The binder covers a stretch of largely nonpolar helix on its target, together with a neighbouring strand edge and glycine-containing turn. The target is a dinitrogenase iron-molybdenum cofactor biosynthesis domain-containing protein from Thermus, and the binder is a nanobody.

Target sequence: MRIAIALAKGEDRVYPGPFGHAPRFAIYQVEGGEARLLEIRPNPYAALHGEGKHEKMRELLKDVDLKVGARFGHGGGLGAFPVAGRREVPPVGLKEVLALLLAQSTA

Starting nanobody: QVQLVESGGGLVQTGDSLRLSCAASGRTSSIFVMGWFRQAPGKERELVAAIFVRLGVSYYADFAKGRFTISRDNAKNMLYLRMSSLKPEDTAVYYCAANDDDRISVKVGAFDYWGQGTQVTVSS

Co-folded model of the target and the binder:
Amino acid sequence: MRIAIALAKGEDRVYPGPFGHAPRFAIYQVEGGEARLLEIRPNPYAALHGEGKHEKMRELLKDVDLKVGARFGHGGGLGAFPVAGRREVPPVGLKEVLALLLAQSTA
Amino acid sequence: QVQLVESGGGLVQTGDSLRLSCAASGRTSSIFVMGWFRQAPGKERELVAAIFVRLGVSYYADFAKGRFTISRDNAKNMLYLRMSSLKPEDTAVYYCAANDDDRISVKVGAFDYWGQGTQVTVSS
Repeated sequence: MRIAIALAKGEDRVYPGPFGHAPRFAIYQVEGGEARLLEIRPNPYAALHGEGKHEKMRELLKDVDLKVGARFGHGGGLGAFPVAGRREVPPVGLKEVLALLLAQSTA
Repeated sequence: QVQLVESGGGLVQTGDSLRLSCAASGRTSSIFVMGWFRQAPGKERELVAAIFVRLGVSYYADFAKGRFTISRDNAKNMLYLRMSSLKPEDTAVYYCAANDDDRISVKVGAFDYWGQGTQVTVSS
């Protein structure tokens, strides 16, 4: 399973704001009792608003099965990322989130 | 740099409970993950349970869920495995293991420090 974690600028912590506004994403492969970093992917669309953002974000993350972040949209689906493959987490350290995700995964 | 010593193994009967202990010493402040593995004769060493010590997050193999509990006493640098409802299939040498790199893995190859092992034998 390939996951994207919304990552704060300059530190290994979950970005506290909306997923699509994160400055970068940590891309992990998670399976078999381990989480392996594939890349840190910049988000050139972090400040983008309105029409076209969803398409650009979809293309940026088309290889990702699960999106992990502190917030998704503004309730009721306004400007929200497609709901399939999302998980909300506290805006804590990256390794804490990965350990939680690993522990919650089933065989 | 890290030394691990297991204790608490022994001969028990089916249905019994047993608590294993692991005393950690040396550069214990750098430990990121600790775990229990087991190896039965003729089988590969397999994960039982692990704990990400600073995070307090635990990981269990499927066969251990509901029967075994991993825990840690941070003040004493002790790791525990409480085993209940023991079966003959649980007969093995049980090993304490630790790793001080920041890799998020509970695979056997991610652990650099190992204890000598303690035998657990569960009779019918």

All structures and outcomes come from comparing computed models, not from measurement. Residues are numbered sequentially along each chain, without an antibody scheme. Each candidate is made from, and judged against, the incumbent, meaning the best design so far.

## V57I and D101S

Does the nanobody gain or lose predicted affinity with V57I and D101S?

It gains, and this candidate becomes the incumbent. In CDR2, valine 57 rests against target L100, while the larger isoleucine also reaches target A99. Position 101, in CDR3, has no stable target contact before or after. Extra nonpolar packing may help, but either mutation could be responsible.

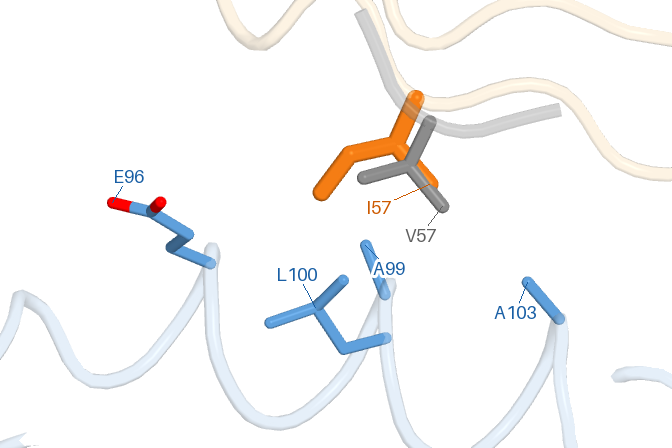
V57I is shown near target E96, A99, L100 and A103, with the old side chain gray, the new one orange and target residues blue. Each close-up shows one of several predicted models, with close polar atoms joined by dashes; only those that persist from model to model count as bonds in the text.

## F32E and Y59W

Would you keep or drop a candidate with F32E and Y59W?

Drop it; predicted binding suffers badly. F32 in CDR1 only grazes target K95, while Y59 in CDR2 lies against target L102 and A103. The mutant cannot be placed reliably on the target, and the two effects cannot be separated.

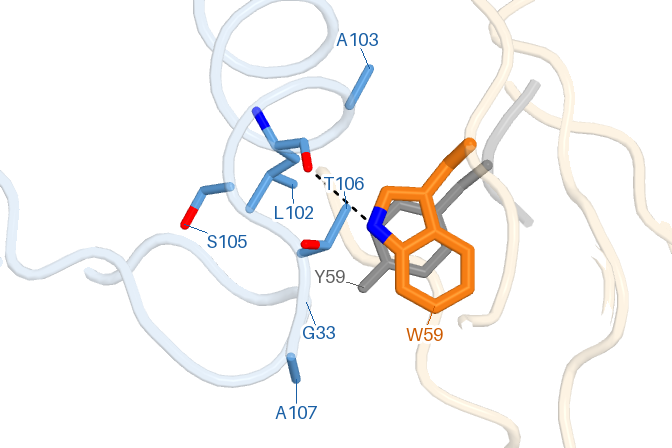
Y59W is shown with nearby target residues, including G33, L102 and A103.

## S58D and I104Y

Could S58D with I104Y boost affinity?

No, predicted binding falls sharply. S58 in CDR2 just brushes target A103. I104 in CDR3 nestles among target A35, K95, L98 and L102, sharing a backbone hydrogen bond with A35. The candidate has no dependable pose. Tyrosine may be too bulky here, though the aspartate could also contribute.

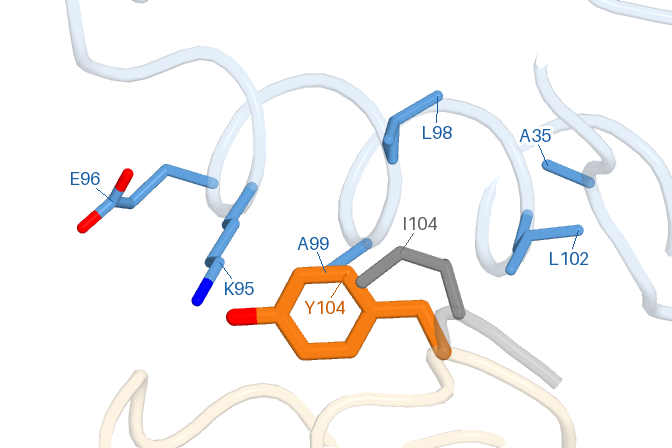
I104Y is shown among target residues including A35, K95, L98 and L102.

## Y59E

Is the Y59E candidate predicted to be a stronger binder?

No, a far weaker one. The tyrosine covers target L102 and A103, whereas glutamate leaves no convincing binding arrangement. A charged side chain is probably a poor substitute for a ring on this nonpolar patch.

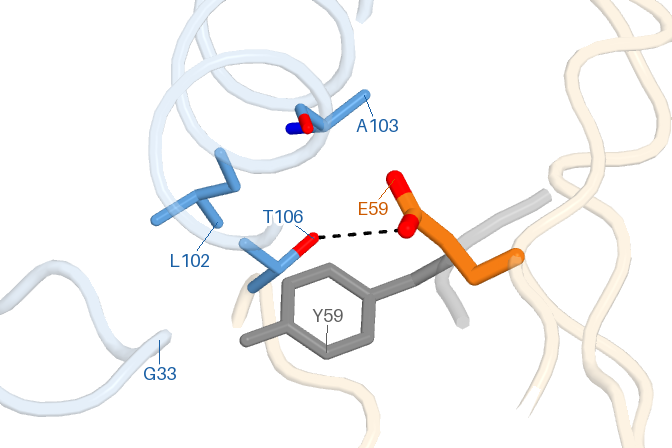
Y59E is shown with target G33, L102, A103 and T106.

## L55F

Might L55F be expected to make the nanobody bind more poorly?

No; it is expected to bind better, and becomes the incumbent. Leucine at this CDR2 position touches only target E96, while phenylalanine spans K95, E96 and A99. The broad ring plausibly covers more helix, including the nonpolar stems of the two charged residues.

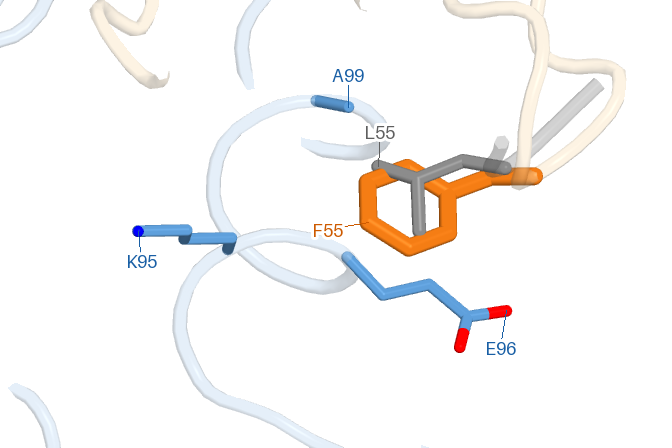
L55F is shown with target K95, E96 and A99.

## R103K

What does R103K mean for binding?

Predicted binding is essentially unaltered, so the incumbent stays. The CDR3 arginine forms a salt bridge with target E34, while lysine, though also positive, makes no lasting contact. That bridge appears dispensable.

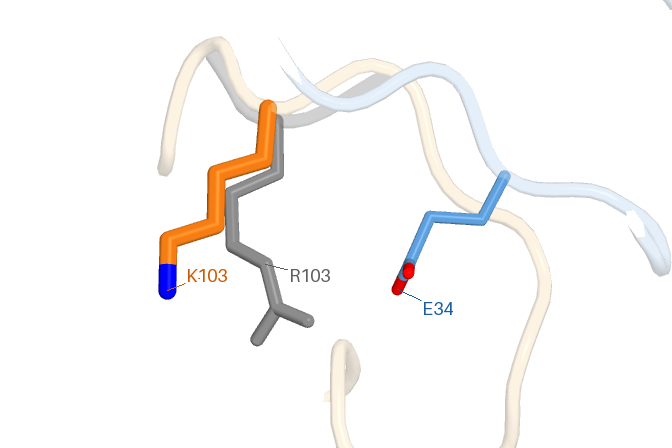
R103K is shown with target E34.

## R54E

Does R54E raise or lower predicted affinity?

Neither, and the arginine stays. This CDR2 position holds no stable target contact with either side chain, which may explain why it tolerates charge reversal. Binder F55 loses its contact with target A99 at no evident cost.

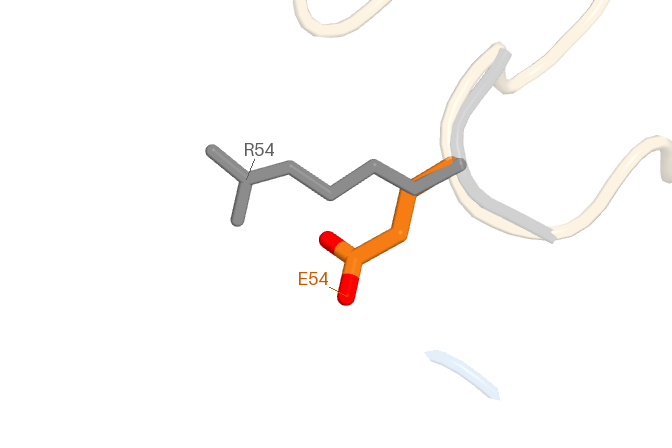
R54E is shown with no target residue close enough to draw.

## F55A

Would you keep or drop F55A?

Drop it; modelled binding suffers. Alanine retains contact with target E96 but gives up K95 and A99. Binder F32 now leans on K95, apparently without making up for the missing ring.

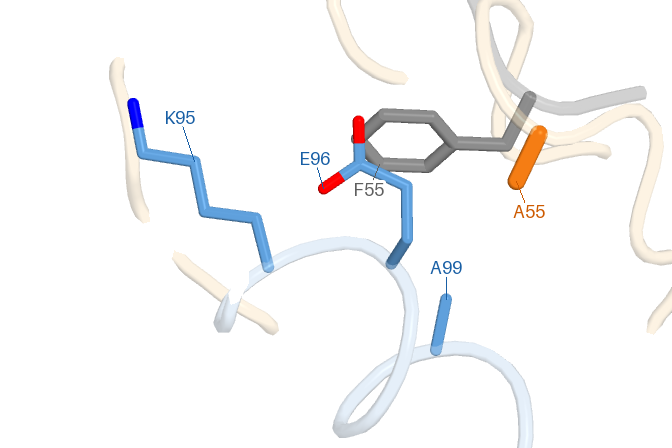
F55A is shown with target K95, E96 and A99.

## I57F and S105R

Could I57F with S105R tighten binding?

No, predicted binding is much reduced. Phenylalanine 57 adds target E96 to its contacts with A99 and L100. In CDR3, S105 trades its hydrogen bond to target E34 for an arginine salt bridge, and binder K107 switches from packing against E34 to a salt bridge too. Binder F52 and I104 also gain helix contacts. These seemingly favorable changes do not explain the loss, and neither mutation is isolated.

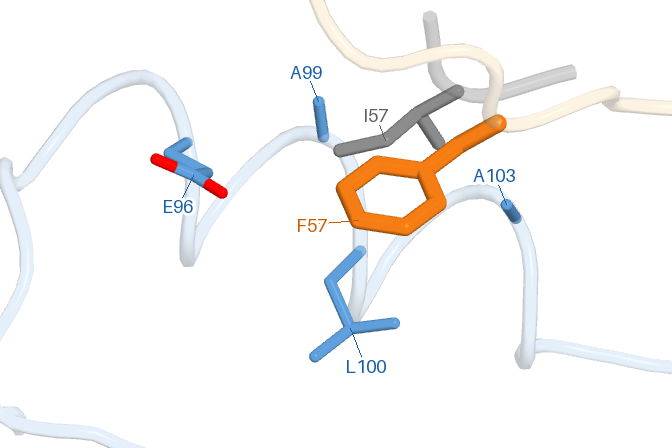
I57F is shown with target E96, A99, L100 and A103.

## F52G and F55W

Do F52G and F55W make a stronger binder?

No, it is predicted to be far weaker. F52 in CDR2 sits on target A99, whereas glycine only skims E96 and L100. The nanobody shifts, and tryptophan 55 meets target V92 and E96. Despite some new contacts, binder I57, Y59 and D102 lose their packing against target A99, L102 and K95, respectively. Removing the F52 ring may unseat the interface, though tryptophan could share the blame.

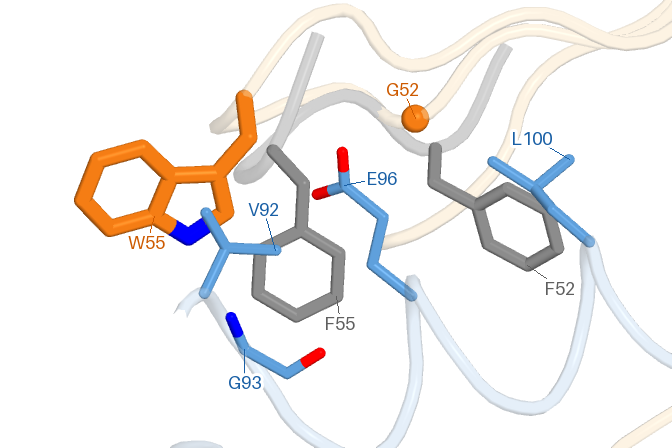
F55W and F52G are shown with target V92, G93, E96 and L100, the old binder laid onto the new pose.

## N99Y

Might the nanobody be expected to bind more poorly with N99Y?

No; predicted binding improves, giving a new incumbent. Neither asparagine nor tyrosine at this CDR3 position touches the target consistently, so contacts do not explain the gain. An effect on loop shape is one possibility.

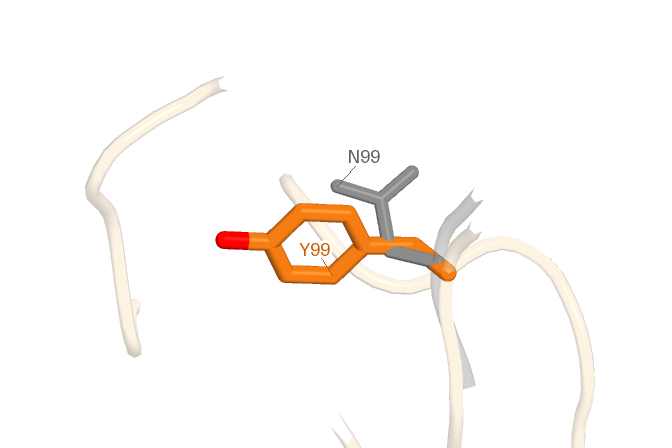
N99Y is shown with no target residue near enough to draw.

## I57R

What is the consequence of I57R for binding?

Predicted binding is reduced. Arginine still lies against target A99 and L100, just as isoleucine does, so the likely cost is bringing a charge onto a nonpolar surface.

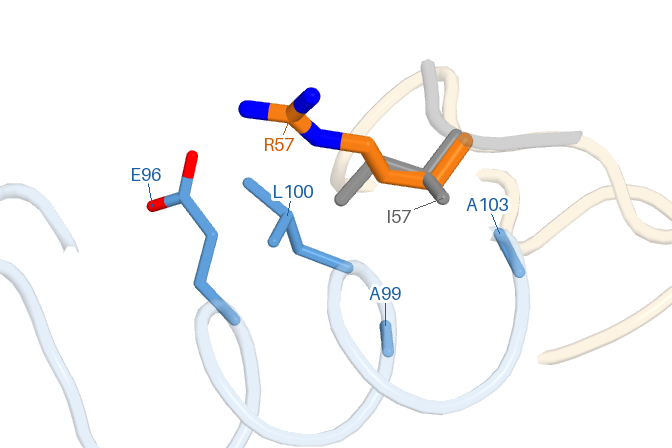
I57R is shown with target E96, A99, L100 and A103.

## I57V

Does the nanobody gain or lose predicted affinity with I57V?

Neither, so the incumbent keeps isoleucine. In this background, valine also reaches both target A99 and L100. The reversal hints that D101S contributed to the first gain, although other positions have changed since.

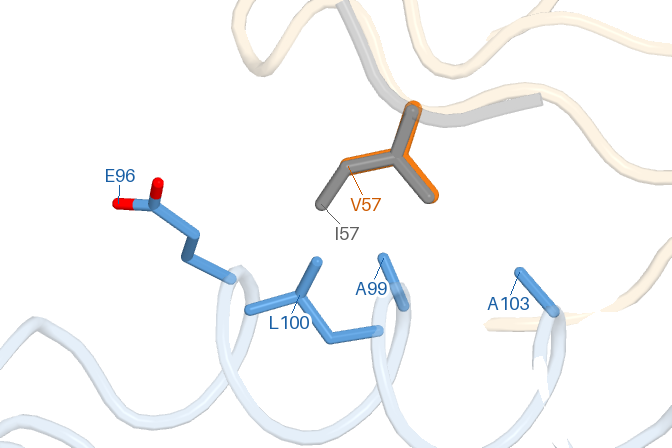
I57V is shown with target E96, A99, L100 and A103.

## F52L

Would you keep or drop F52L?

Drop it; computed binding suffers greatly. Phenylalanine rests on target A99, and with leucine no trustworthy pose emerges. Being nonpolar seems insufficient here, and the ring's size or flatness may matter.

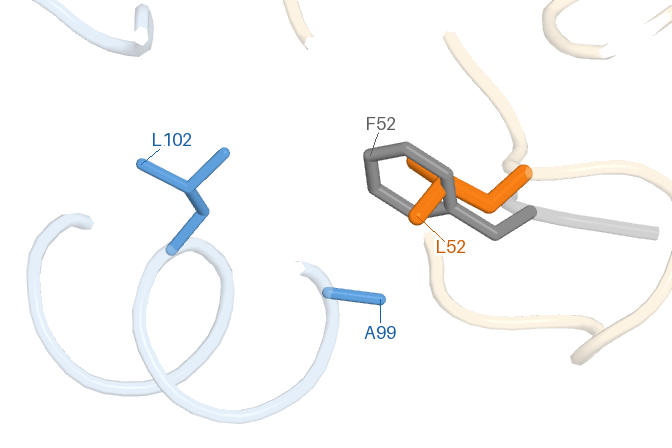
F52L is shown with target A99 and L102.

## F52A

Could F52A boost affinity?

No, predicted binding drops steeply, and the nanobody's placement is again uncertain. Alanine presumably leaves a gap over target A99, in line with the other mutations that remove this ring.

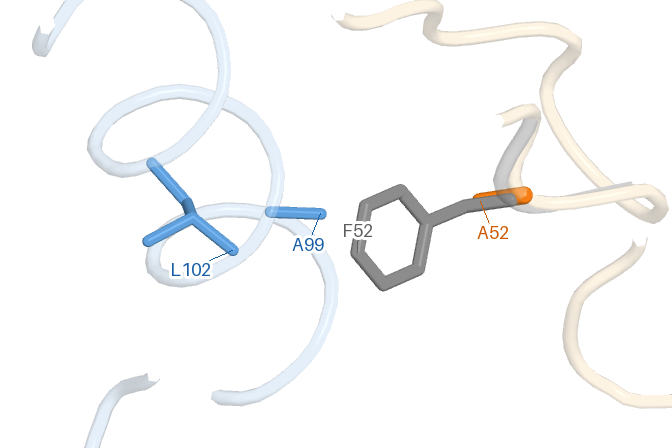
F52A is shown with target A99 and L102, the variant laid onto the earlier design's pose.

## S105P

Is the S105P candidate a stronger binder?

No, it is modelled as much weaker, with no reliable pose. The binder's serine touches and hydrogen-bonds to target E34. Proline removes the hydroxyl and may distort the backbone where its neighbours pair with target G33 and A35.

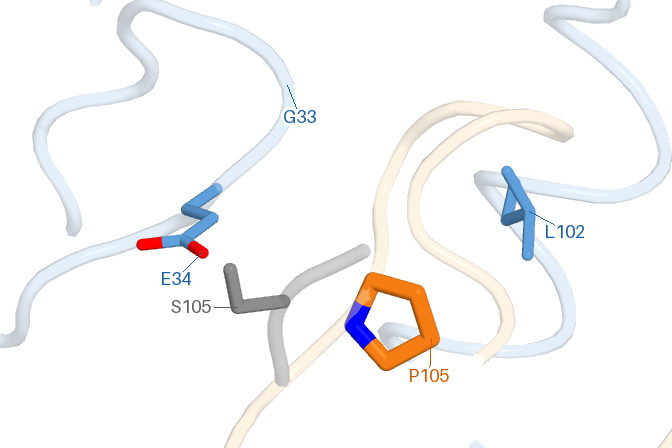
S105P is shown with target G33, E34 and L102.

## S58I

Might S58I be expected to weaken binding?

No; similar binding is expected, and the incumbent stands. Serine and isoleucine both make only glancing contact with target A103, suggesting that this side chain adds little.

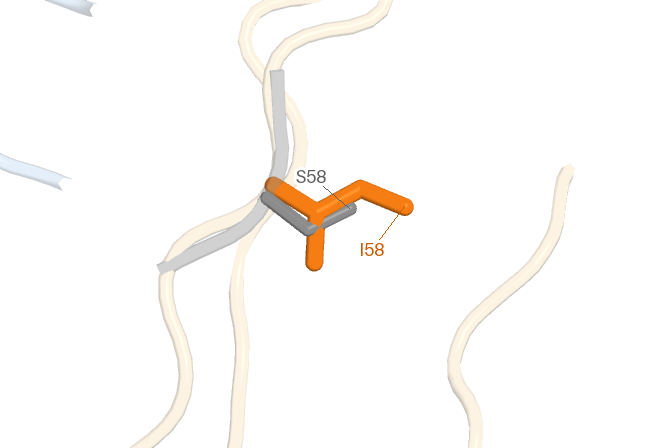
S58I is shown with no target residue close enough to draw.

## S58N and S105M

What do S58N and S105M together do to binding?

They greatly reduce predicted binding. Position 58 still just brushes target A103. Methionine 105 stays against target E34 but lacks serine's hydrogen bond, and binder D102 loses a backbone hydrogen bond to target K95. Since S58I is tolerated, S105M is the likelier cause, though it is not tested alone.

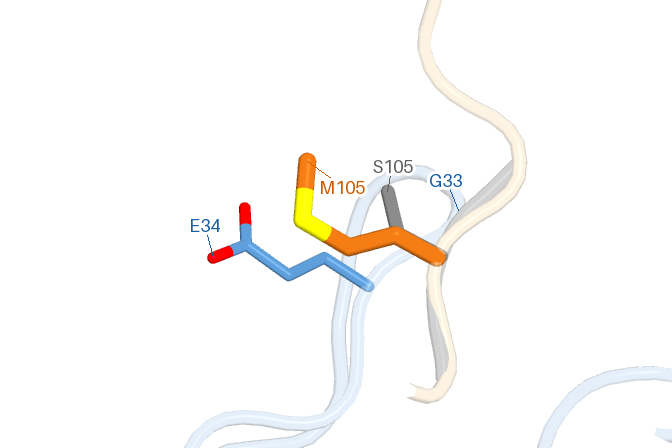
S105M is shown with target G33 and E34.

## What the target wants

The best design carries V57I, D101S, L55F and N99Y. It has a confidently modelled interface and is predicted to bind far better than the starting nanobody.

Final sequence: QVQLVESGGGLVQTGDSLRLSCAASGRTSSIFVMGWFRQAPGKERELVAAIFVRFGISYYADFAKGRFTISRDNAKNMLYLRMSSLKPEDTAVYYCAAYDSDRISVKVGAFDYWGQGTQVTVSS

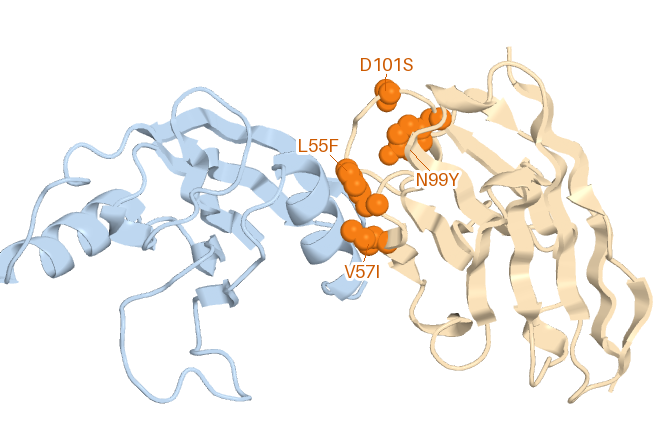
The final complex shows the target in pale blue and the binder in pale orange, with side chains that differ from the start as orange spheres.

On the target helix, the predictions favor nonpolar cover from CDR2: phenylalanine at 52 over target A99, phenylalanine at 55 across K95, E96 and A99, isoleucine or valine at 57 against A99 and L100, and tyrosine at 59 beside L102.

Along the strand and turn, they favor keeping binder I104 and V106, whose backbones pair with target A35 and G33, and a small hydrogen-bonding serine at 105 facing target E34. Tyrosine at binder position 99 helps without stable target contact, while binder positions 54, 58 and 103 tolerate the single mutations tried.

The predictions argue against shrinking the rings at binder positions 52 and 55, or placing arginine at 57 or glutamate at 59. Every candidate that replaces binder I104 or S105 also fares far worse, although only S105P is tested on its own.